Mutating a minibinder against a SnoaL-like domain-containing protein

Target sequence (possibly one domain of the protein): MATTTDGPPTTEAGTLDLTTRVRRRVLPALHRIKEPLGGYAICRQHPNEYVGTLKRGLDAVRSTLESMAFEREPIAALKVHDDGRLSAGSWVRRESSLATWQLHVTLFRTDSGAVEVFAHREYSWLRHPYKHYTQDGWDIHGGVERMRSLLSDRGISFWIE

Starting minibinder, 63 residues: MDDDDEKPFTKKEILKALIAMVKMFYGLVKHGKYDPNDPKSRELLKIFIIAMELHLEELEKQQ

Folding the sequences together gives this model.
Amino acid sequence: MATTTDGPPTTEAGTLDLTTRVRRRVLPALHRIKEPLGGYAICRQHPNEYVGTLKRGLDAVRSTLESMAFEREPIAALKVHDDGRLSAGSWVRRESSLATWQLHVTLFRTDSGAVEVFAHREYSWLRHPYKHYTQDGWDIHGGVERMRSLLSDRGISFWIE
Amino acid sequence: MDDDDEKPFTKKEILKALIAMVKMFYGLVKHGKYDPNDPKSRELLKIFIIAMELHLEELEKQQ
């Protein structure tokens, strides 16, 4: 028996995840002001942070990141790719709670269902909260290299497109 | 399968996001990127407040 439910598009409006609710209220205004206030830090994914593309579904990538000791970070999930795609999640890894640095990863889905990975290194907000929020020591090359190393160490194939 | 669904954020994750937003705004002020005489800066403050309020609403739902 086919049970096709024609639910209204807003059936889950009261259950929309936090990131979506924030995006709907916040992104239009951020788009208008992003350039003068350093929009890359707030809403736009820097293309130079590209690590590679994983030919894995998003859930598999999430599980992999969890196994690599990454933790979710909601606010960076607001990022938007240059082509307009919304972030599929933001994750942070520290070697310990005392680590000077943290590795920040942002995910984007492709039309084929693969996952693009972006990364940078930055001061840990736990260890160096002052330097963290001022983006002192923001390190694109180090982040990309570190993330590629982590993937390679675990035998995870990625493609540079 | 819900390939795109993300688990609801935990209380700890929401609190961390609130702290991050405060730290982000403070960083903007410290680097001279916030000017109270600039309407765009005031709009950014309103945006941060809205985002924080949504996070607080979510935190209350977790109780």

The binder began with an acidic N-terminal loop lying along the target's R62 and R72. Its first helix crossed the target's P74, I75, W125 and P129, while its second followed the target helix carrying L18, R21, R25 and I33. All structures and binding outcomes here were computed, and nothing was measured. Mutations always refer to the binder, and each design was compared with its parent sequence, the best one up to that point.

1. G27->A added a methyl group in the first helix, where glycine had made no consistent contact with the target. The variant's predicted affinity rose above that of the parent sequence. A27 rested against the target's P129 and Y130, probably filling a small gap beside those rings, and alanine also tends to stabilize a helix better than glycine. The mutation was kept.

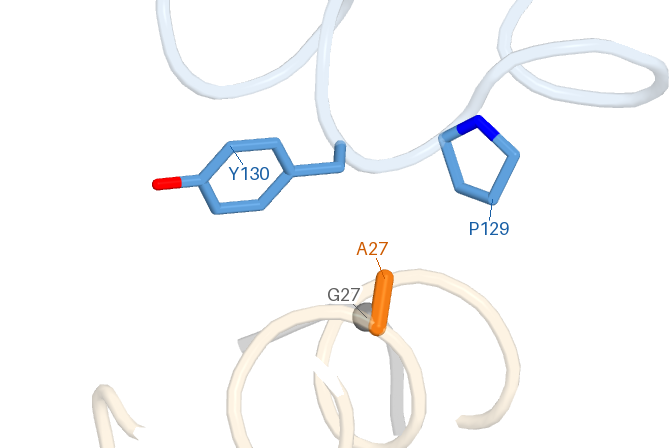
G27->A near target P129 and Y130, with the old binder laid onto the new pose, the old side chain gray, the new one orange and target residues blue. These views use one predicted model apiece and draw its polar contacts as dashes; the text counts only contacts that most of the models share.

2. D3->Q removed a charge from a loop position that had no lasting hold on the target. It was predicted to be neutral for binding. Q3 only grazed the target's R109, so this position near the chain end probably contributed little with either side chain. The parent sequence stayed as it was.

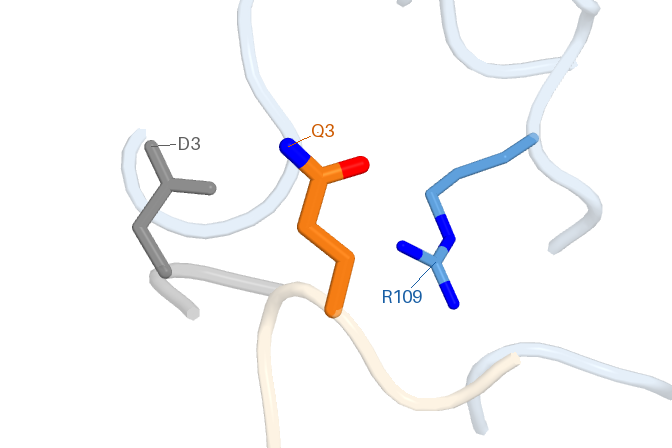
D3->Q near target R109, with the old binder laid onto the new pose.

3. H55->I replaced a second-helix histidine that had leaned on the target's L18. Predicted engagement with the target fell, and the variant could not be placed reliably. A hydrophobic residue beside a leucine looks reasonable, but histidine's shape or polarity may have mattered more. H55 was retained.

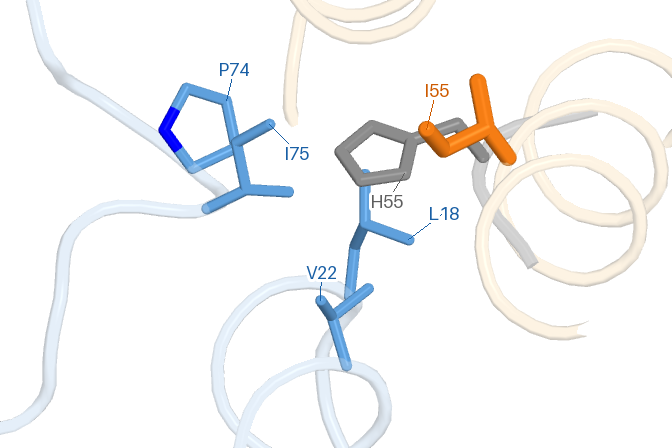
H55->I with target L18, V22, P74 and I75.

4. D4->N + F9->H + E58->T changed two acids and an aromatic ring. D4 had formed a salt bridge with the target's R109, touched L58 and made a backbone hydrogen bond to R62. F9 had nestled against target L18, R72 and P74, and E58 had touched L18 and paired with R21. After these mutations, the binder was expected to bind more loosely, and its pose was uncertain. Losing the salt bridges or making the ring polar could each explain that. None was kept.

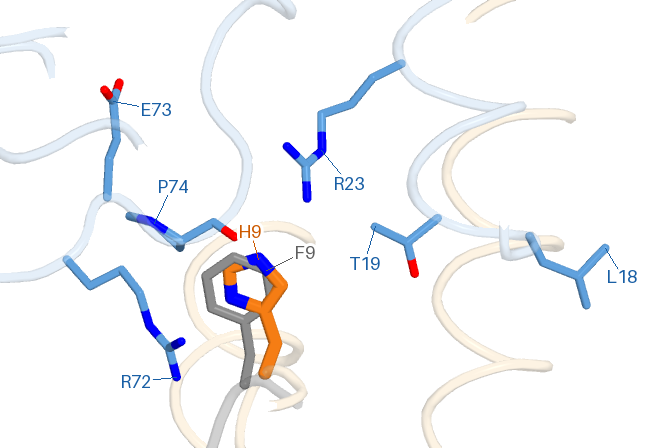
F9->H with target L18, T19, R72 and P74.

5. E6->R + F9->R + E43->D altered the loop and the second helix. E6 had lain against the target's R62 and R72, F9 against L18, R72 and P74, and E43 had touched I33 while pairing with R32. Predicted affinity sank far below the parent's, with no trustworthy pose. Bringing arginines to an arginine-rich surface plausibly caused repulsion, although no single mutation could be blamed. All were discarded.

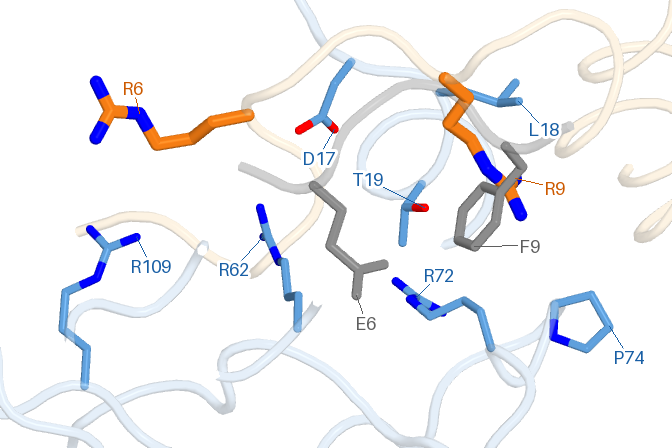
F9->R and E6->R with target L18, R62, R72 and P74.

6. K7->E + M24->I + I50->T involved the loop and both helices. K7 had made a backbone hydrogen bond to the target's R72, M24 had touched P129, and I50 had rested on R25. The combination was favorable for predicted binding. E7 and T50 kept the old contacts, while I24 reached target Y133 as well as P129. Better packing at 24 or a more negative loop near the arginines may have helped, but the effects were not separated. All three entered the parent sequence.

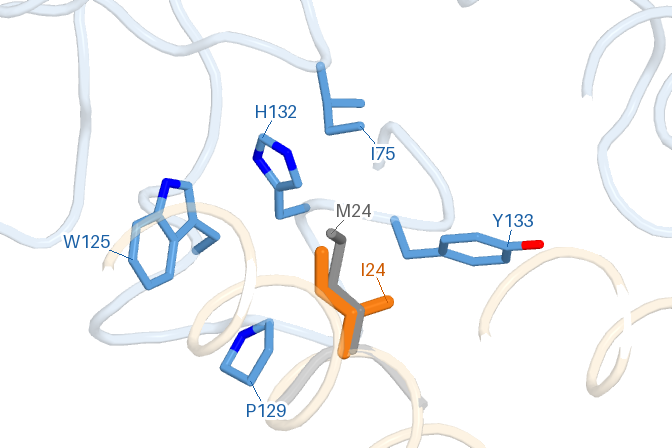
M24->I with target W125, P129, H132 and Y133.

7. A20->H enlarged a first-helix residue that had touched the target's W125. Modelled engagement improved. H20 lay against both I75 and W125 of the target and hydrogen-bonded to W125, and the binder's K16 gained a salt bridge to target E73. The ring probably occupied space that alanine had left empty. It was carried forward.

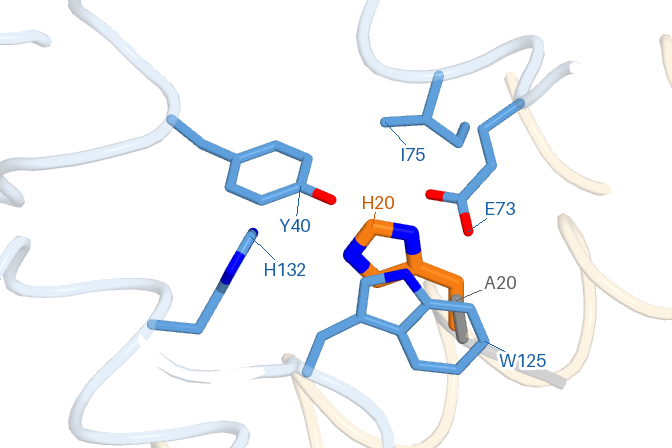
A20->H with target E73, I75, W125 and H132.

8. D4->W + I24->F + L44->K brought in two aromatic rings and a positive charge. D4 had made a backbone hydrogen bond to the target's R109, I24 had sat against P129 and Y133, and L44 against I33 and L37. Afterwards the binder was predicted to bind much more loosely, and no dependable pose emerged. Crowding by either ring, loss of the acid, or lysine on a hydrophobic patch could have been responsible. The parent sequence stood.

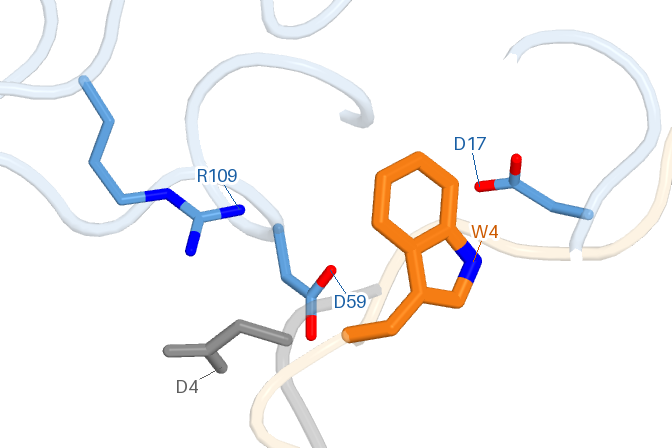
D4->W near target D17, D59 and R109, with the variant laid onto the earlier design's pose.

9. H20->Y + M21->V + E43->L changed both helices. H20 had contacted the target's I75 and W125, with a hydrogen bond to the latter, and M21 had touched I75. E43 had lain against target A29 and I33 and paired with R32. The variant's computed affinity rose above the parent's. Y20 kept I75 and W125 and now hydrogen-bonded to target H132, V21 only brushed I75, and L43 traded the salt bridge for contact with target I42. The larger ring and the extra hydrophobic surface were both plausible contributors. All three were kept.

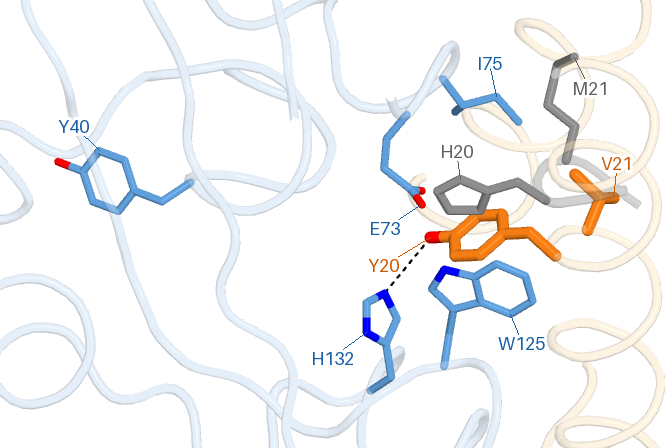
H20->Y and M21->V with target I75, W125 and H132.

10. L43->V shortened the side chain that had reached the target's I42. This was neutral for predicted binding. V43 touched target L30 instead, suggesting that this hydrophobic patch could accommodate either aliphatic residue. L43 stayed in the parent sequence.

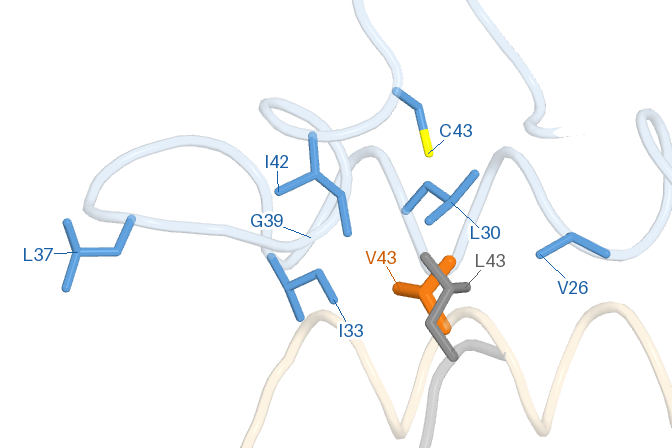
L43->V with target L30, I33, L37 and I42.

11. V21->W + H31->W + F48->L swapped a residue that had brushed the target's I75, one that had lain against Y130, and another that had rested on I75. Predicted engagement dropped sharply. W21 made contact with target I75, but neither W31 nor L48 held a consistent contact. The new tryptophan at 21 may have failed to repay those losses, or its bulk may have caused trouble itself. The set was rejected.

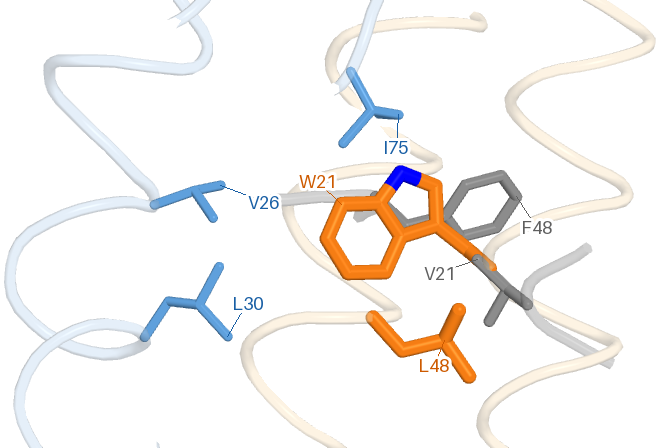
V21->W and F48->L with target V26, L30 and I75.

12. E58->D shortened the second-helix acid that had paired with the target's R21. After this mutation, the binder was expected to bind more tightly. D58 preserved the salt bridge. Elsewhere, the binder's D4 gained a backbone hydrogen bond to target R62, and E6 gained one to D17, while Y20 lost its packing against target H132. The shorter acid may have let the binder settle differently, though the local contact did not explain the gain. D58 was kept.

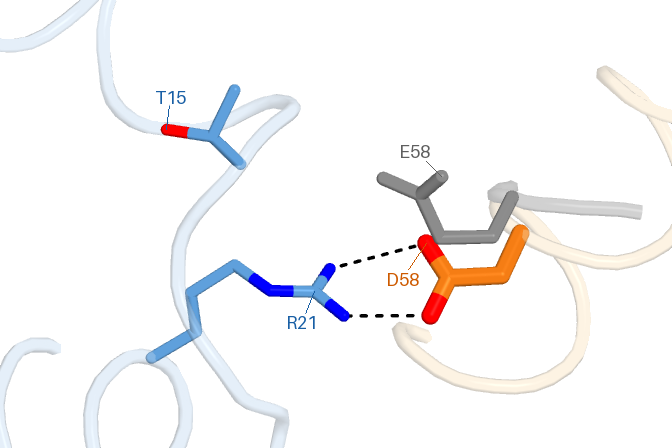
E58->D with target T15 and R21.

13. E13->I replaced a first-helix glutamate that had lain along the target's R72 and formed a salt bridge with it. Predicted affinity fell far below the parent's, and the variant had no reliable placement. Isoleucine cannot pair with arginine, so this single mutation suggested that the charge pair was an important anchor. E13 was retained.

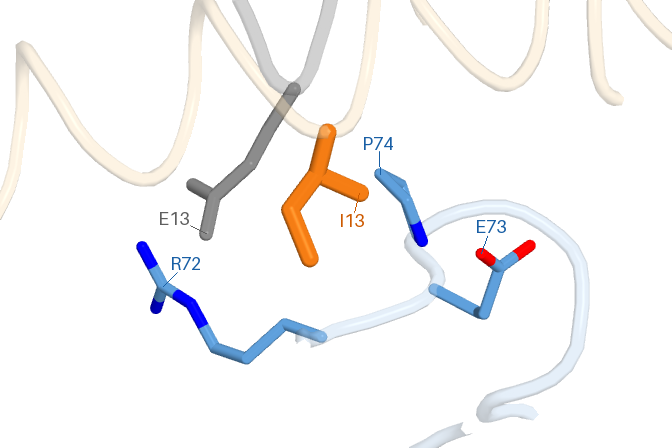
E13->I near target R72, E73 and P74, with the variant laid onto the earlier design's pose.

14. Y20->H put histidine back where tyrosine had rested against the target's I75 and W125. It was strongly unfavorable for predicted binding. H20 touched the same residues, but the binder's loop lost its backbone hydrogen bonds from D4 to target R62 and from E6 to D17. This isolated tyrosine's advantage, at least in this parent sequence. Since histidine had earlier beaten alanine, a larger ring probably filled the site better. Y20 stayed.

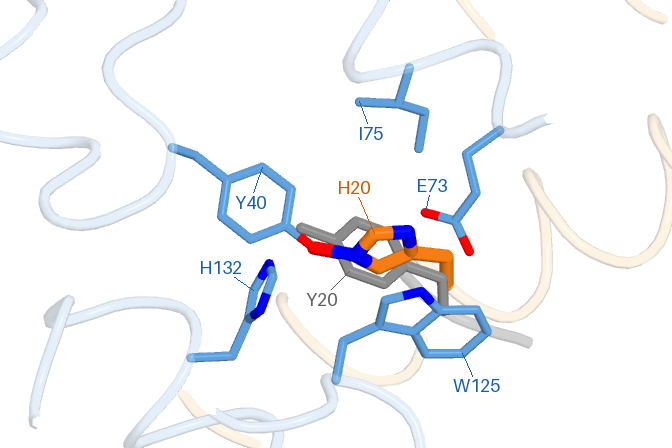
Y20->H with target I75, W125 and H132.

15. H55->F changed a histidine that by now only skimmed the target's L18. Modelled engagement was reduced. F55 got no better grip on L18. The binder's Y20 regained its hydrogen bond to target H132, but the loop bonds to target R62 and D17 from D4 and E6 disappeared, as did K12's salt bridge to target E71. Both hydrophobic replacements at 55 had now done worse, for reasons the local contacts left unclear. H55 remained.

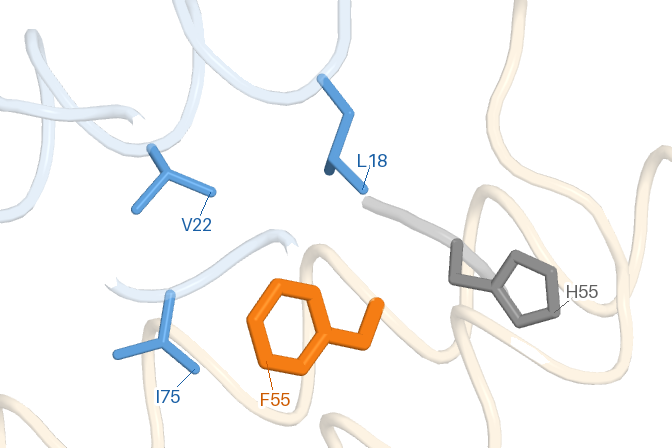
H55->F with target L18, V22 and I75.

16. A17->S added a hydroxyl to a first-helix alanine tucked against the target's P74 and I75. The binder was then predicted to bind more loosely. S17 touched only P74, the pose shifted, and the loop again lost the D4 and E6 backbone bonds to target R62 and D17. A polar group was probably a poor match for this close, nonpolar spot. A17 was retained.

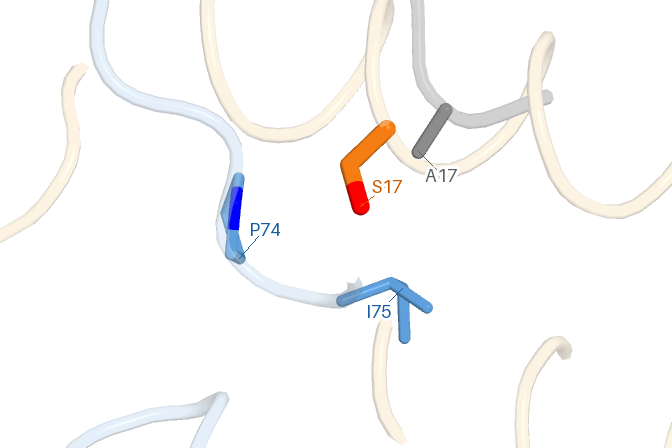
A17->S with target P74 and I75.

The best design overall was design 12, which carried K7->E + A20->Y + M21->V + M24->I + G27->A + E43->L + I50->T + E58->D relative to the start. Its interface was modelled with confidence, and its predicted binding was far better than the starting binder's.

Final sequence: MDDDDEEPFTKKEILKALIYVVKIFYALVKHGKYDPNDPKSRLLLKIFITAMELHLEDLEKQQ

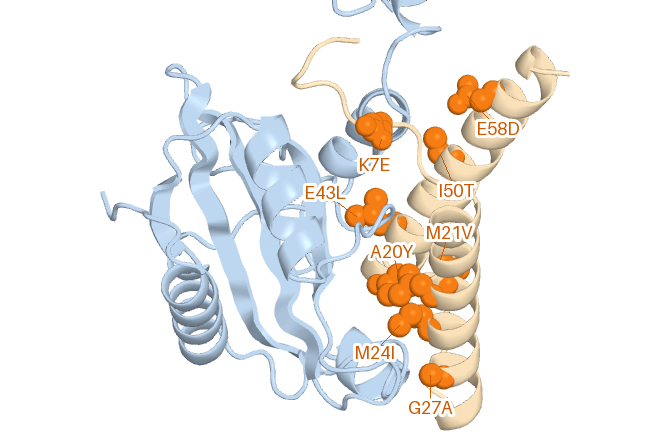
The whole final complex, with the target pale blue, the binder pale orange and side chains that differ from the start as orange spheres.

For this target, the predictions favored acids facing the arginines, most clearly binder E13 at target R72 and the short D58 at R21. The binder's acidic loop added backbone hydrogen bonds to target R62 and R72, with F9 lying against L18 and P74, although F9 was only ever mutated alongside other residues.

Along the first helix, they favored alanine at 17 against target P74 and I75, tyrosine at 20 against I75 and W125, and alanine at 27 against P129 and Y130. Isoleucine at 24 fitted beside target P129 and Y133, but was never isolated. On the second helix, leucine or valine served at 43, I47 and L54 supplied hydrophobic contacts, and histidine was preferred at 55.

The predictions argued against losing the acid at 13, adding a hydroxyl at 17, shrinking the ring at 20, or placing isoleucine or phenylalanine at 55. Designs with new arginines in the loop or added tryptophans also fared badly, though those warnings came only from combined mutations.